# Antibody recognition of a cytidyltransferase-like protein

The target was a cytidyltransferase-like protein from Micrococcales.

Target sequence: MSKPFRHGLALGKFYPLHAGYSNLIRKALRQCDEVTVQLLVNSAETNPLKTRLTWLQQEHPNANIVAGVDDSEVDFDSPTAWDEHMRAIERLLPKPIDAAFTSNECSAELVRRLGALWVQVDPG

Starting antibody Fv, numbered sequentially along each chain: VH: QVQLVQSGAEVKKPGASVKVSCKASGYNFNYYGISWVRQAPGQGIEWMGWINPKEGDTNYAQKVQGRVTMTTDRSTSTAYMDLRSLRSDDTAVYYCARVEPFYIVNGEYRFSIDVWGQGTTVTVSS VL: DVVMTQSPLSLPVTLGQPASISCRSSQSFPSDYSSLLLNWFQQRPGQSPRRLIYKISSRDSGVPDRFSGSGSGTDFTLKISRVEAEDVGFYYCMQTLQSSATFGGGTKVEIK

All structures and binding effects here were calculated, and only experiments could confirm them.

## Round 1: heavy I104V and light K55Y

Heavy I104, in CDR-H3, grazed target L53 and I65. Light K55, in CDR-L2, lay against target E90 and R91, formed a salt bridge with E90 and hydrogen-bonded to the backbone of E90 and L93.

With both replaced, computed binding went down sharply, and the starting design remained the incumbent. No reliable binding arrangement emerged. Losing lysine's charged, hydrogen-bonding tip was the likelier cause, although the replacements were not tested separately.

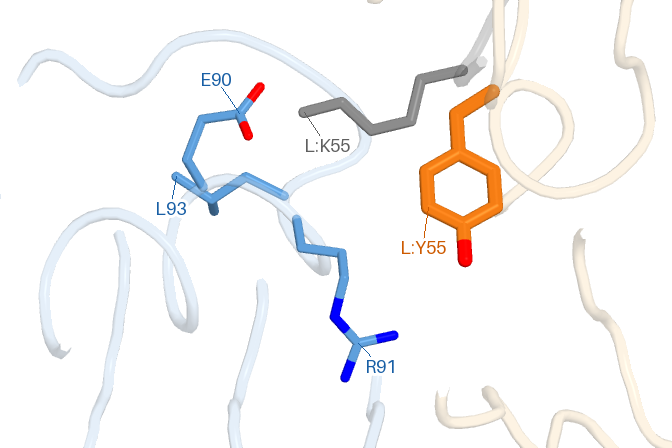
Light K55Y overlaid on the earlier design's pose, with the old side chain gray, the new one orange, and target E90, R91 and L93 blue. Dashes in these pictures mark polar contacts in a single prediction; a bond that most other predictions lack is treated as absent in the text.

## Round 2: heavy Y31L and light D32S

Heavy Y31, in CDR-H1, rested on target S43 and hydrogen-bonded to its backbone. Light D32, in CDR-L1, only brushed target N64 and P94.

The pair was computed to be favorable and entered the incumbent. Heavy L31 gave up the hydrogen bond but nestled among target N42, S43, V69 and D71, while heavy P101 gained contact with V69. Light S32 stayed peripheral. A better fit for leucine plausibly explained the gain, though removing the light-chain charge may have contributed.

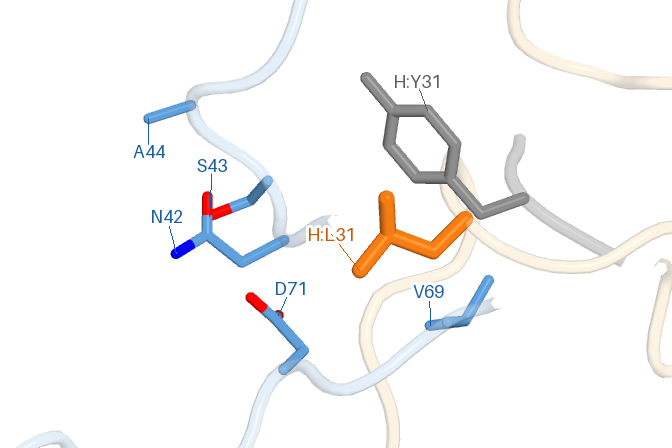
Heavy Y31L beside target N42, S43, A44, V69 and D71.

## Round 3: light Y33F

Light Y33, in CDR-L1, made only glancing contact with target P94. Removing its hydroxyl was predicted to be harmless but brought no gain, so the incumbent stood.

The phenylalanine lay along the target strand at N64, I65 and V66. Target V66 also gained contact with heavy I104 and lost it with light L36, suggesting that packing had merely been redistributed.

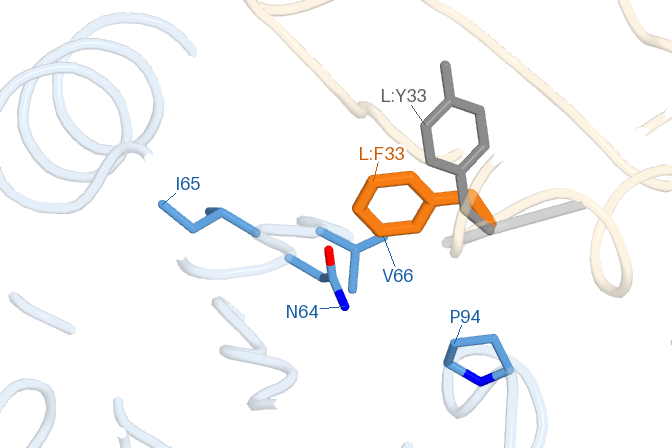
Light Y33F with target N64, I65, V66 and P94.

## Round 4: light L36V and D60P

Light L36, in CDR-L1, sat against a nonpolar patch of target V66, L92 and P94. Light D60, in CDR-L2, had no persistent target contact.

The predicted loss was large, and neither replacement was kept. The complex could not be modelled reliably. Valine may have been too short to reach the patch, or proline may have distorted CDR-L2.

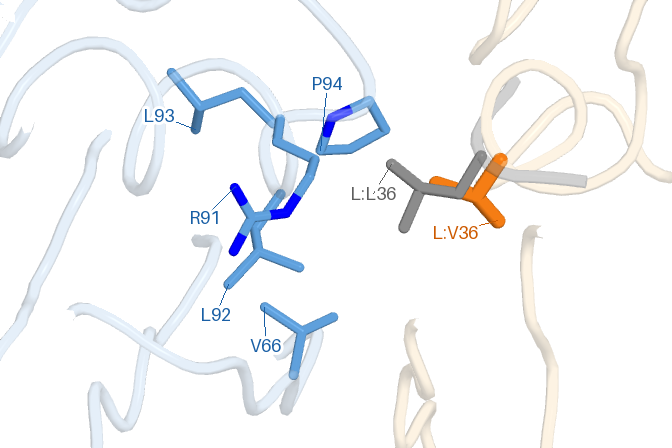
Light L36V with target V66, R91, L92, L93 and P94.

## Round 5: heavy Y103L and light K55P

Heavy Y103, in CDR-H3, touched target L49 and L53 and shared a backbone-to-backbone hydrogen bond with A67. Light K55 supplied the polar links to target E90 and L93.

Together the replacements were predicted to be very harmful, leaving the incumbent in place. No convincing pose was found. Proline could not supply lysine's interactions, and leucine lacked tyrosine's broad ring, so either might have been responsible.

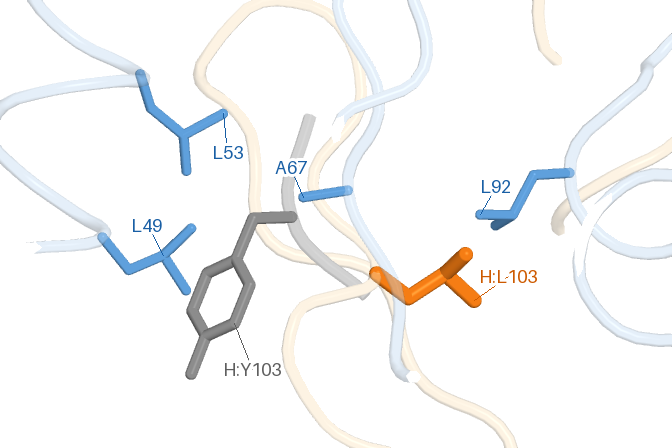
Heavy Y103L near target L49, L53, A67 and L92.

## Round 6: heavy Y103V and light Y54W

Heavy Y103, the partner of target L49, L53 and A67, was now replaced alongside light Y54. This framework tyrosine hydrogen-bonded to target E90 and leaned on E90 and R91.

The combination was computed to be strongly unfavorable and was dropped. Without a dependable structure, the cause remained uncertain. Valine offered less reach, while tryptophan added bulk and removed a hydroxyl suited to the target's carboxylate.

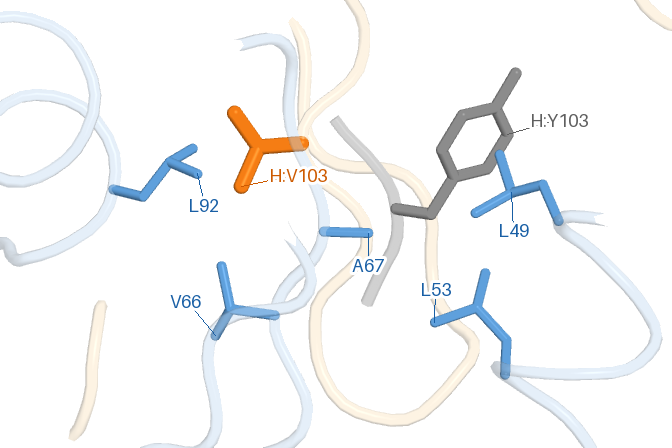
Heavy Y103V near target L49, L53, V66, A67 and L92.

## Round 7: heavy E55Q and F102T

Heavy E55, in CDR-H2, made no lasting contact with the target, whereas heavy F102, in CDR-H3, covered target V66 and L92.

Computed binding went down steeply, and the incumbent was retained. The variant had no well-defined placement. Small, polar threonine probably suited the hydrophobic patch poorly, although an effect of the glutamine could not be excluded.

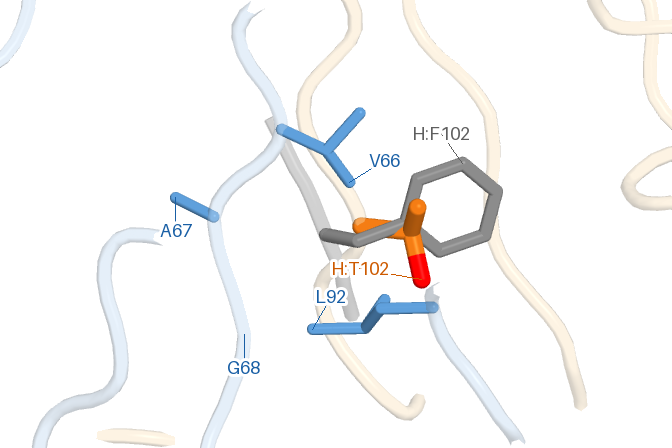
Heavy F102T with target V66, A67, G68 and L92.

## Round 8: heavy Y32S and light L36E

Heavy Y32, in CDR-H1, contacted target V69, and light L36 lay against target V66, L92 and P94.

Replacing them brought a large predicted loss, and the variant was discarded. No trustworthy complex resulted. Serine presumably gave up the ring's packing, while glutamate would have carried a charge into nonpolar surroundings, where shedding water is costly.

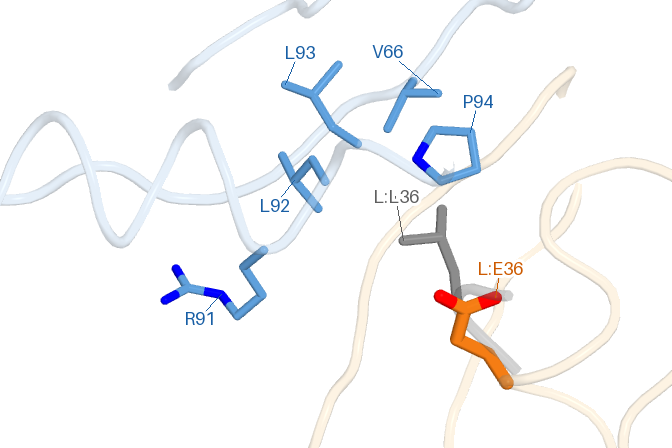
Light L36E with target V66, R91, L92, L93 and P94.

## Round 9: heavy L31D and E100A

Heavy L31 sat among target N42, S43, V69 and D71. Heavy E100, in CDR-H3, formed a salt bridge with target R91.

This pair was predicted to be severely harmful and was not carried forward. Its contacts could not be assigned with confidence. Aspartate may have been repelled by target D71, and alanine could not sustain the salt bridge, so both were plausible causes.

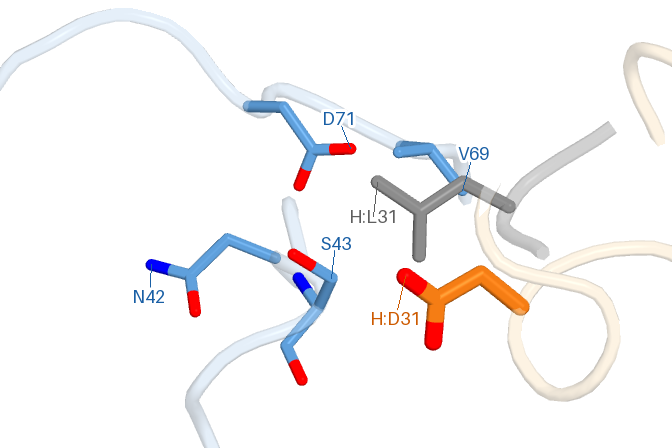
Heavy L31D beside target N42, S43, V69 and D71.

## Round 10: heavy V105P

Heavy V105, in CDR-H3, skimmed target Q57 and I65. With proline there, computed binding was essentially unchanged, and the incumbent kept its valine.

Proline settled against target Q57, but the backbones of heavy I104, N106 and G107 lost their hydrogen bonds to that residue. Closer packing and lost polar contacts may have roughly cancelled.

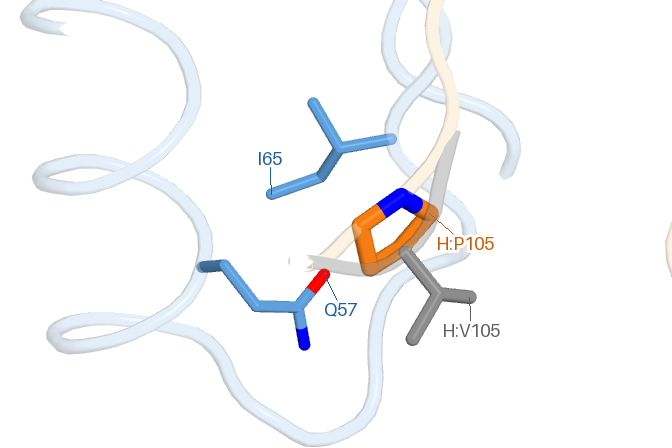
Heavy V105P with target Q57 and I65.

## Round 11: heavy F102I

Heavy F102, which covered target V66 and L92, was this time replaced alone. The change was predicted to be helpful and joined the incumbent.

Isoleucine kept the contact with target L92, while light Y33 took up contact with V66. The backbones of heavy I104 and G107 lost hydrogen bonds to target Q57. A smaller but still hydrophobic side chain may have let neighboring loops fit better, although the contacts alone did not clearly explain the gain.

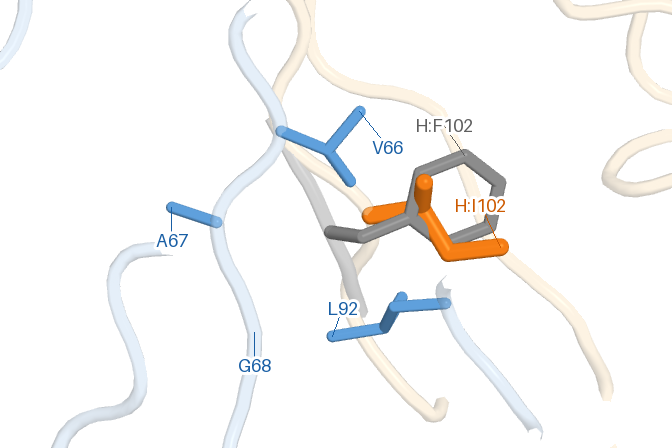
Heavy F102I with target V66, A67, G68 and L92.

## Round 12: heavy E55D and V105P

Heavy E55 still had no regular target partner, and heavy V105 only grazed target Q57 and I65.

Computed binding went up, and both replacements were carried forward. Proline now pressed against target Q57 and I65, while heavy D55 remained unengaged. Heavy Y103 lost contact with target L53, as did light Y33 with target N64 and V66. Proline, neutral in round 10, may have fitted better in a loop containing heavy I102, but an indirect benefit from aspartate was also possible.

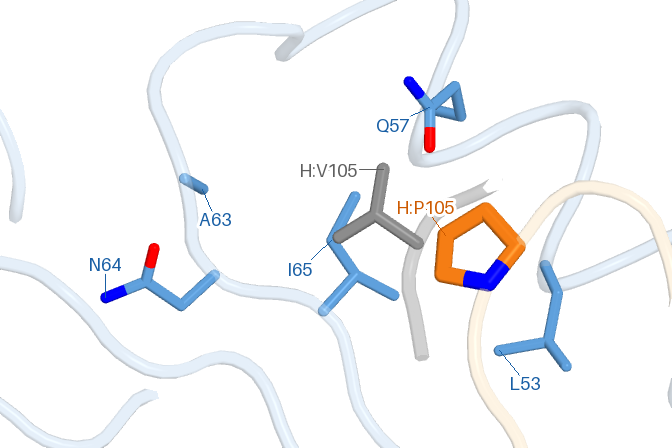
Heavy V105P with target L53, Q57, A63, N64 and I65.

## Round 13: heavy L31H

Histidine replaced the heavy-chain leucine lying among target N42, S43, V69 and D71. This was computed to be unfavorable, so leucine stayed.

Histidine retained those neighbors, reached target V41, and hydrogen-bonded to D71 and the backbone of N42. Heavy N28, however, lost contact with target S43. The richer contacts did not account for the loss; perhaps the new hydrogen bonds failed to repay the cost of stripping water from polar groups.

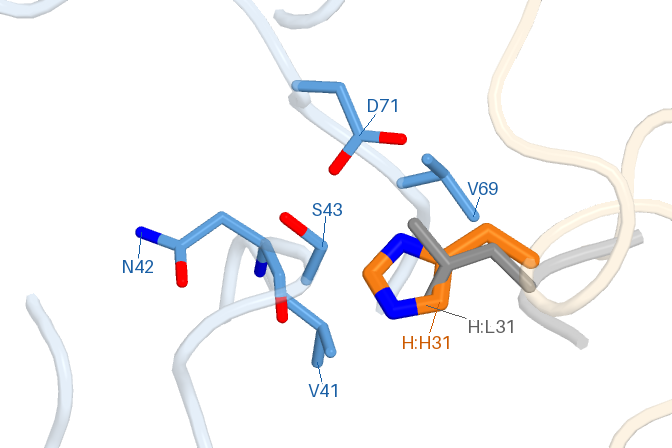
Heavy L31H beside target V41, N42, S43, V69 and D71.

## Round 14: heavy E100F and light Y33F

Heavy E100 lay against target R91 and paired with its charge, while light Y33 brushed target P94.

The result was a predicted loss, and the incumbent held. Heavy F100 touched target R91 and L92 without a salt bridge, and light F33 again lined target N64, I65 and V66. Because light Y33F had been neutral in an earlier background, the missing charge pair was the likelier cause.

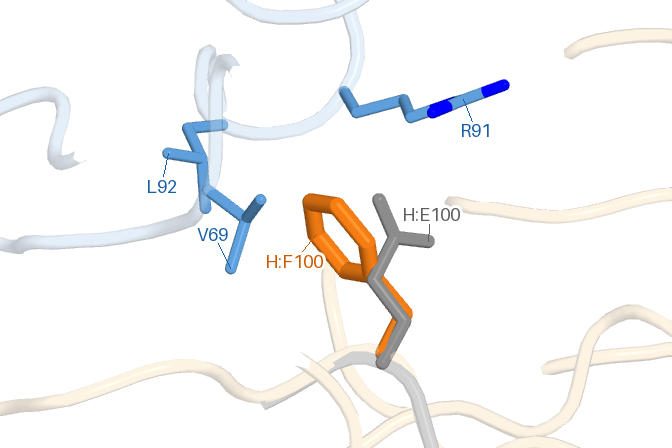
Heavy E100F with target V69, R91 and L92.

## Round 15: heavy E100F and light A101G

Heavy E100, the salt-bridge partner of target R91, was replaced together with light A101, a CDR-L3 residue without sustained target contact.

Computed binding went down, and neither replacement was adopted. Phenylalanine touched target R91, and glycine remained unengaged. Light Y54 lost contact with target R91, while heavy N28 exchanged contact with target S43 for a hydrogen bond to D71. Together with round 14, this suggested that an aromatic ring could not make up for the salt bridge, although heavy E100F was never tested alone.

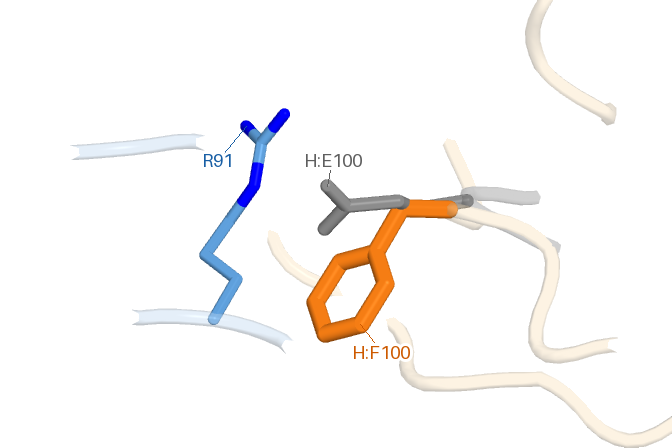
Heavy E100F beside target R91.

## The final design and what the predictions favored

The best design was the incumbent from round 12, carrying heavy Y31L, E55D, F102I and V105P with light D32S. Its predicted gain over the start was large, and its interface was modelled with confidence.

Final sequence: VH: QVQLVQSGAEVKKPGASVKVSCKASGYNFNLYGISWVRQAPGQGIEWMGWINPKDGDTNYAQKVQGRVTMTTDRSTSTAYMDLRSLRSDDTAVYYCARVEPIYIPNGEYRFSIDVWGQGTTVTVSS VL: DVVMTQSPLSLPVTLGQPASISCRSSQSFPSSYSSLLLNWFQQRPGQSPRRLIYKISSRDSGVPDRFSGSGSGTDFTLKISRVEAEDVGFYYCMQTLQSSATFGGGTKVEIK

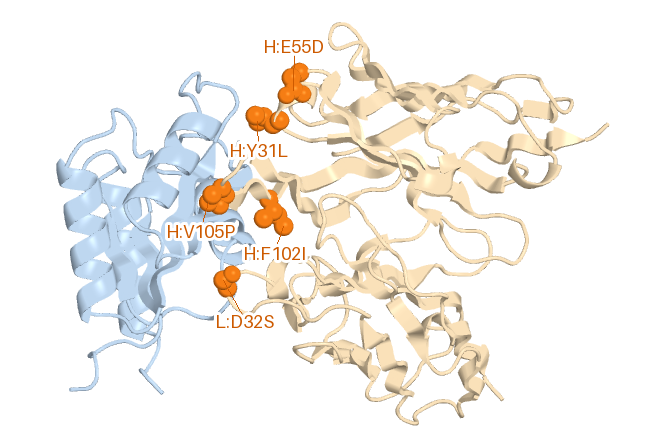
The whole final complex, with the target pale blue, the binder pale orange and side chains that differ from the start as orange spheres.

Around target E90 and R91, the predictions favored complementary charges: light K55 for E90 and heavy E100 for R91. Light Y54 and S58 added hydrogen bonds to target E90, and light S35 bonded to the backbone of target P94.

Elsewhere they favored nonpolar side chains of fitting size. Leucine at heavy 31 suited the surface around target S43 and V69, while heavy I102 and light L36 shared target L92. Heavy Y103 kept its contact with target L49 and its backbone pairing with A67. Proline at heavy 105, against target Q57 and I65, was tolerated and possibly helpful.

The predictions argued against removing either charge partner, placing polar or charged residues at heavy 31, heavy 102 or light 36, and shrinking heavy Y32, heavy Y103 or light L36. Most of these cautions came from paired replacements, so individual blame remained an inference. Extra contacts alone were a poor guide, since histidine at heavy 31 added hydrogen bonds and still lowered computed binding.